The target was a resolvase/invertase-type recombinase catalytic domain-containing protein from Eubacteriales.

Target sequence: MKNSIKQQGNRVWIYCRVDCLDDMALKFQQEQMAEYARKQGWEVIGITAEQESGLDFNRKGLKEIMEAVKAERVDIVLAKSVCRIGRDVYKTMECVEWMNRYGVKLISADNGEVDFKPANDIIGFMMTV

Starting minibinder sequence: SLEAKFFEAAAQLYAFYISMMRIAKRSGWSREDEQKILEYYRSRLAMLVEAFLRKMERRARRRRNQ

All structures and outcomes here come from computed predictions rather than measurements.

The first mutant carried S19F, and predicted binding moved sharply downward. Ser19, in the binder's first helix, had only grazed the target's Phe116. With phenylalanine there, the binder could not be placed reliably on the target, which suggested that the site had room for a small side chain but not an aromatic ring. The starting design remained the running best.

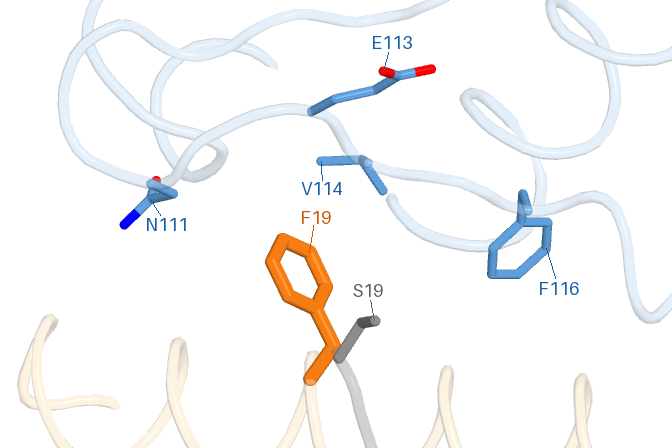
S19F is shown with the old side chain in gray, the new one in orange, and target residues Asn111, Glu113, Val114 and Phe116 in blue. Throughout, dashed lines are the polar contacts of just the one model drawn; some don't hold up in repeat predictions, and the text doesn't count them.

A51L left the binder about as sticky toward the target as before, according to the prediction. Ala51, in the second helix, rested against the target's Phe125 and Met126, and leucine kept both partners. The binder's Ala9 lost its contact with Phe125, so any benefit of the extra nonpolar bulk may have been offset. The edit was not kept.

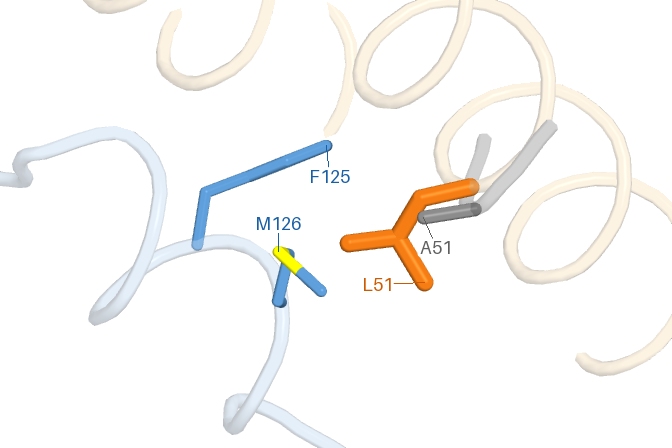
A51L is shown beside target residues Phe125 and Met126.

L13A, applied to the starting design, yielded a binder predicted to be tighter. Leu13, in the first helix, had pressed against the target's Ile122, which alanine only brushed. Elsewhere, binder residues Ser19, Lys36 and Arg58 gained contacts with the target's Asp115, Val89 and Val129, respectively, while the binder's Arg44 lost its salt bridge to Glu94. Removing bulk may have let the helices settle better against the target. This mutant became the running best.

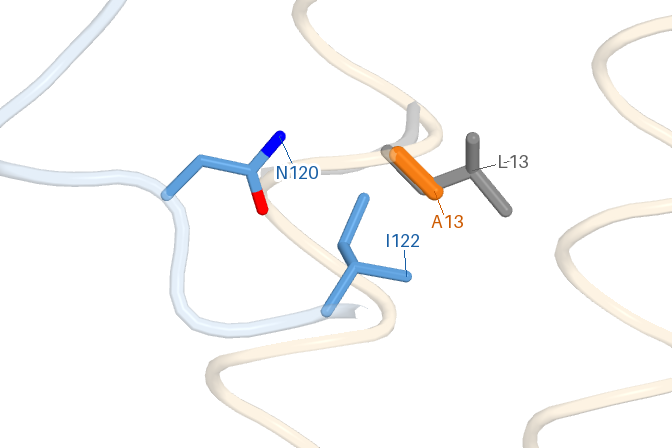
L13A is shown with target residues Asn120 and Ile122.

When S19F was made on top of L13A, predicted affinity declined steeply. The binder's Ser19 now lay against the target's Asp115 and hydrogen-bonded to its backbone. Phenylalanine removed the hydroxyl, and again no dependable bound arrangement emerged. Because the edit fared badly whether or not there was a hydrogen bond to lose, bulk was the likelier cause. Serine was retained.

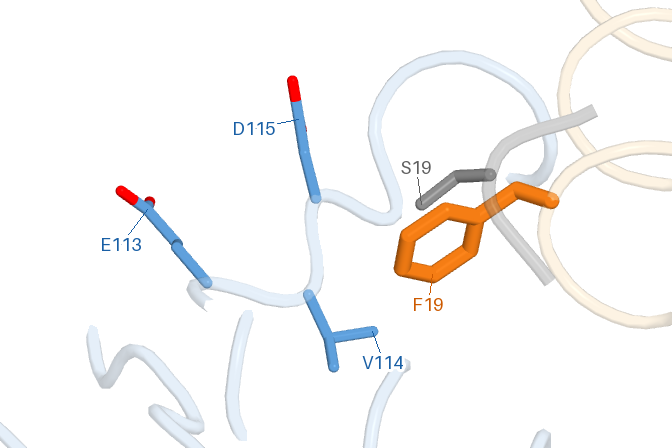
S19F is shown with target residues Glu113, Val114 and Asp115.

With K5R, predicted binding moved in neither direction. Lys5, early in the first helix, lay against the target's Phe125, and arginine did likewise, plausibly because both offer a long carbon stem to the ring. A hydrogen bond from the binder's Arg26 to the backbone of the target's Asn111 disappeared without evident cost. The running best was unchanged.

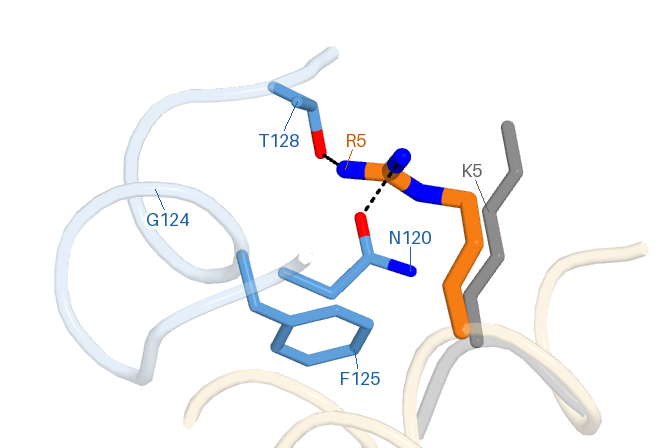
K5R appears among target residues Asn120, Gly124, Phe125 and Thr128.

K55R made the modelled binder neither appreciably more nor less sticky. Lys55, in the second helix, touched the target's Phe125 and hydrogen-bonded to the Thr128 side chain and to the backbone of both residues. Arginine kept all but the backbone bonds, while the binder's Ala9 gained a contact with the target's Ile122. Those bonds thus seemed dispensable or compensated. The edit was not carried forward.

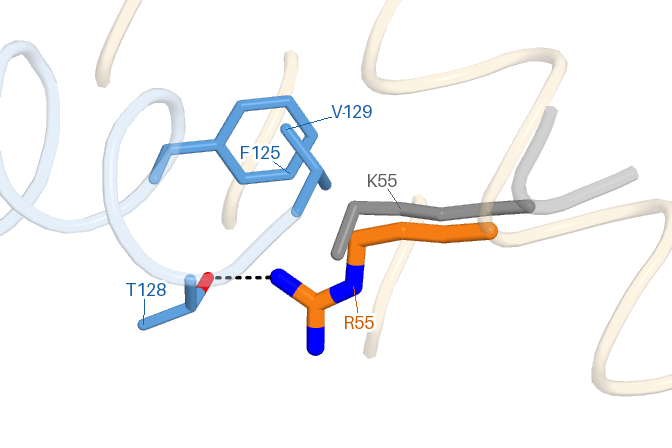
K55R appears beside target residues Phe125, Thr128 and Val129.

F16Y yielded a binder predicted to be roughly equivalent to the running best. Phe16, in the first helix, sat among the target's nonpolar Met93, Val96, Val114 and Phe116. Tyrosine added a hydrogen bond to the Met93 backbone but gave up Val114, and the binder's Arg58 lost the target's Val129. The new bond may only have repaid the cost of taking a hydroxyl out of water. Phenylalanine stayed.

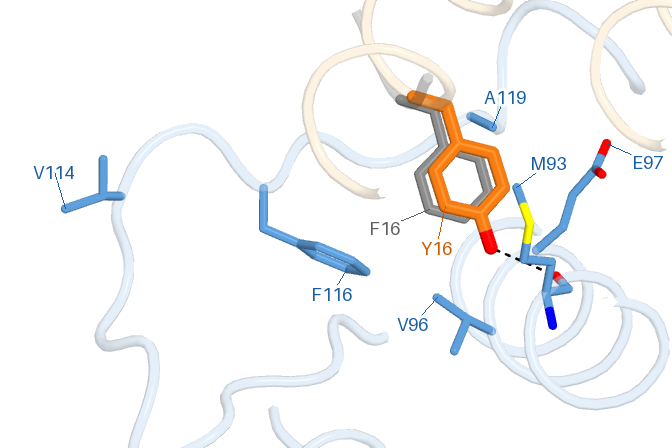
F16Y is shown among target residues Met93, Val96, Glu97, Val114, Phe116 and Ala119.

For the I37Y mutant, computed affinity fell greatly. Ile37, in the second helix, had fitted against the target's Val89 and Met93, whereas the mutant gave no trustworthy complex. A compact aliphatic side chain suits such a greasy surface, and tyrosine was probably too long or too polar at its tip. The edit was discarded.

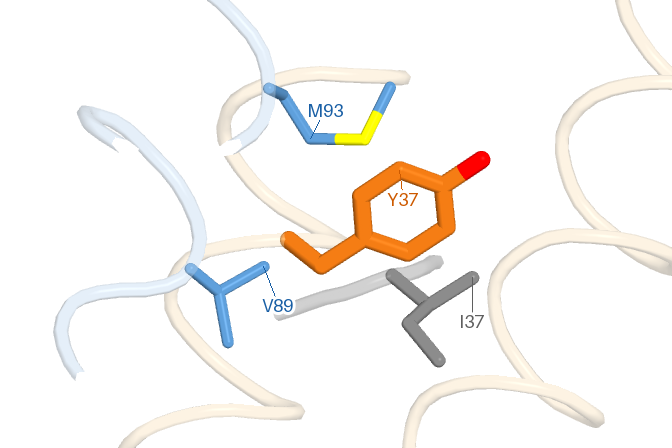
I37Y is shown with target residues Val89 and Met93.

L48V brought no clear movement in predicted binding. Leu48, in the second helix, reached both Ile122 and Phe125 of the target. The shorter valine reached only Phe125, and the binder's Ala51 lost the target's Met126. This patch apparently tolerated somewhat sparser packing, but the running best kept leucine.

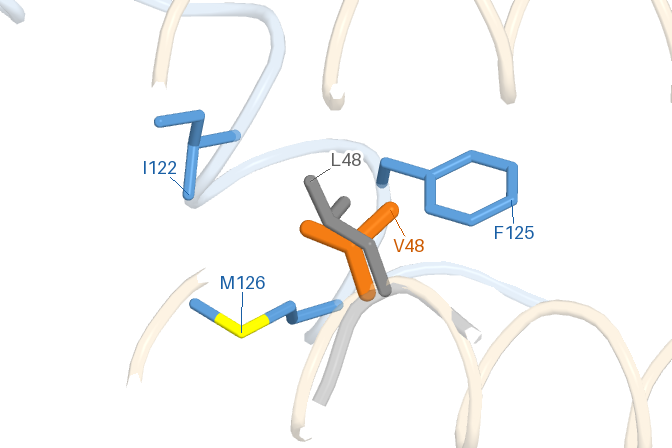
L48V appears with target residues Ile122, Phe125 and Met126.

M20S rendered the binder far less sticky in the prediction. Met20, in the first helix, had lain against the target's Met93 and Val114, and with serine no reliable binding position was found. A short polar side chain presumably left a gap where flexible, nonpolar methionine had filled the space between the proteins. Methionine was retained.

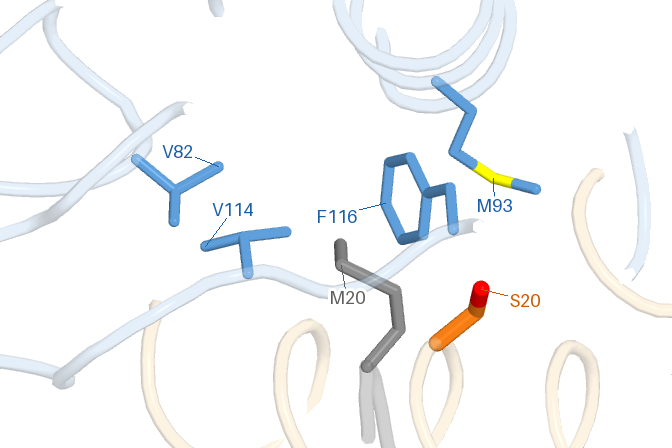
M20S is shown among target residues Val82, Met93, Val114 and Phe116.

I23W yielded a binder expected to be much looser. Ile23, in the first helix, contacted the target's Val82, Asn111 and Val114, and tryptophan exchanged Val114 for Ser108. The binder's Phe16 and Met20 also lost Val114, and its Ser19 no longer rested against the target's Asp115. The large indole seemed to have pried neighboring side chains off that target loop. The edit was dropped.

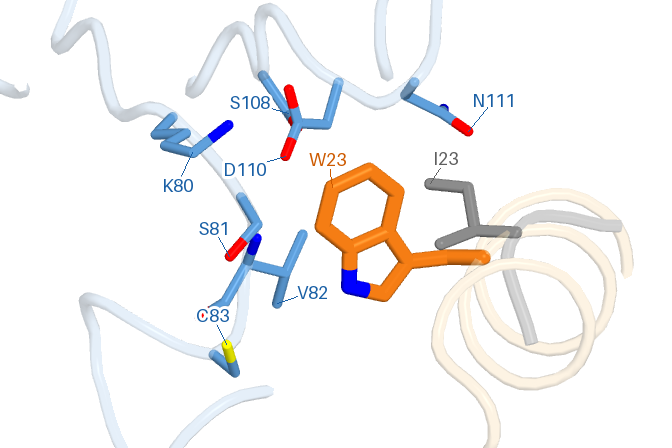
I23W appears with nearby target residues, including Val82, Ser108 and Asn111.

For the R22K mutant, predicted affinity held steady. Arg22, in the first helix, made only glancing contact with the target's Asp115, and lysine had no consistent partner. The edit preserved the positive charge at a marginal position, which probably explained its small effect. It was not adopted.

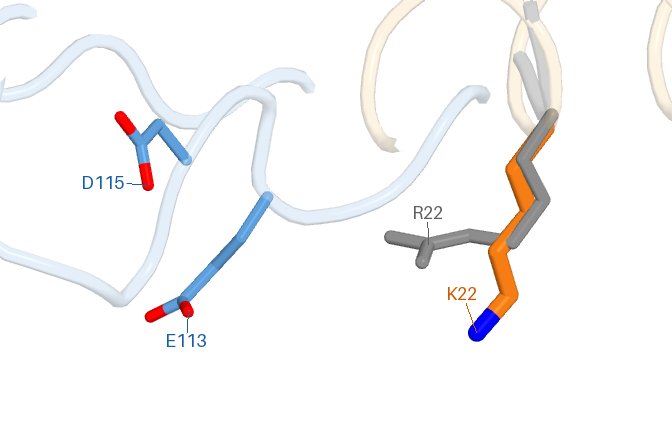
R22K is shown near target residues Glu113 and Asp115.

D33N sent predicted binding far downward. Asp33, in the second helix, lay against the target's Val89. Asparagine kept that contact and hydrogen-bonded to the backbone of the target's Arg87 and Val89, but the binder shifted. Its Trp29 gained contacts with the target's Cys83 and Gly86, and its Met20 with Phe116. Meanwhile, its Phe16 lost Val96 and Val114, and its Ser19 lost the backbone bond to Asp115. An amide can donate hydrogen bonds where a carboxylate cannot, and these may have drawn the binder into a poorer overall fit. Aspartate stayed.

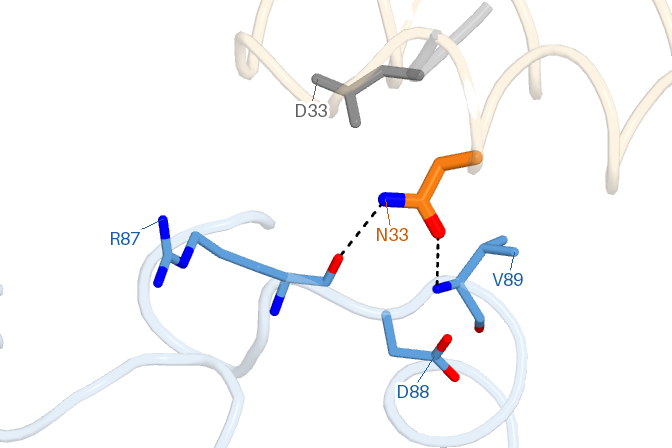
D33N is shown beside target residues Arg87, Asp88 and Val89.

E39K left the binder's predicted stickiness much the same. Glu39, in the second helix, only skimmed the target's Tyr90 in the running best, whereas lysine lay more fully against it. Since even a charge reversal made little difference, this position seemed peripheral. The edit was not kept.

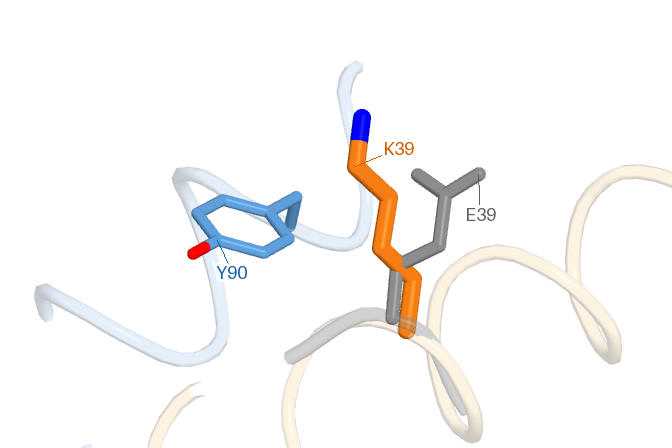
E39K appears beside the target's Tyr90.

S43D, applied to the running best, yielded a tighter predicted binder. Ser43, in the second helix, hydrogen-bonded to the target's Tyr90. Aspartate preserved that bond and also nestled against the tyrosine, although the binder's Arg58 lost the target's Val129. A carboxylate is a strong acceptor for a phenolic hydroxyl, which, with the added packing, could explain the gain. S43D joined L13A in the running best.

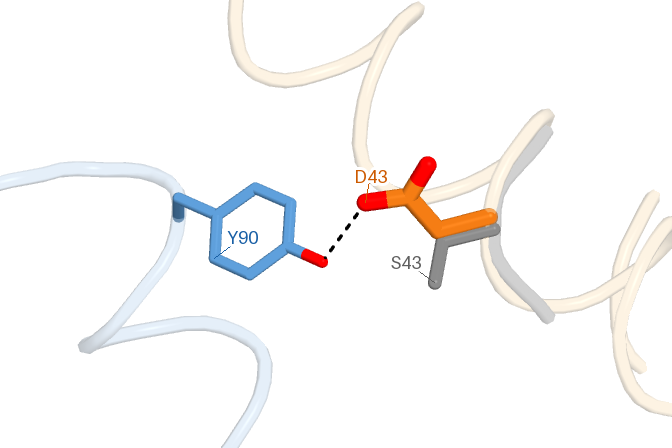
S43D is shown with the target's Tyr90.

For the F6I mutant, expected affinity declined sharply. Phe6, in the first helix, had rested against the target's Phe125, and the mutant could not be positioned with confidence. The loss of contact between aromatic rings, or the awkward fit of a β-branched side chain, may have been responsible, but there were no reliable new contacts to decide the matter. The edit was discarded.

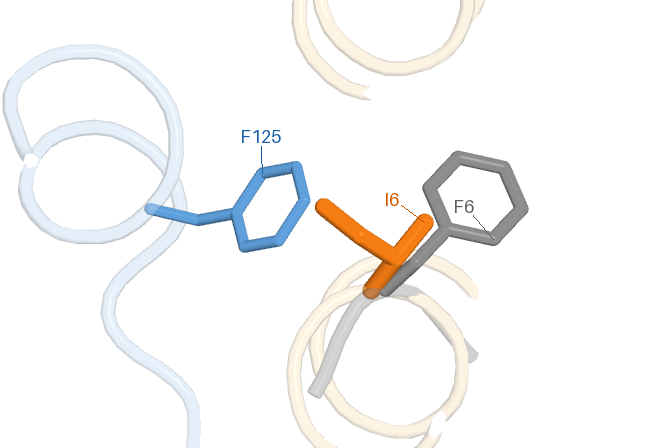
F6I, laid onto the earlier design's pose, is shown with the target's Phe125.

The best design overall carried L13A and S43D. It was predicted to bind far better than the starting design, and its interface was modelled with confidence.

Final minibinder sequence: SLEAKFFEAAAQAYAFYISMMRIAKRSGWSREDEQKILEYYRDRLAMLVEAFLRKMERRARRRRNQ

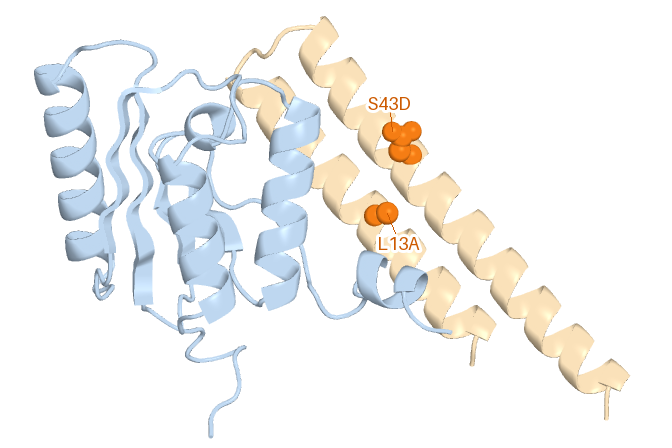
The final complex is shown with the target in pale blue, the binder in pale orange, and the side chains from L13A and S43D as orange spheres.

Taken together, the predictions favored a binder that covered two nonpolar regions of the target. Around the target's Val89, Met93 and Val114, they favored nonpolar side chains of moderate size at binder positions 20, 23 and 37, and accepted either phenylalanine or tyrosine at 16. Around the target's Ile122 and Phe125, they favored the binder's aromatic Phe6 and small Ala13, while positions 5, 48, 51 and 55 tolerated the related side chains tried. Binder residues Trp29, Tyr40, Arg44 and Phe52 also lined the interface, but their importance was untested.

Among the binder's polar residues, the predictions favored Asp43 as a partner for the target's Tyr90, a small Ser19, and aspartate over asparagine at 33. They weighed against bulky rings at 19, 23 and 37, a short polar residue at 20, and isoleucine in place of the ring at 6.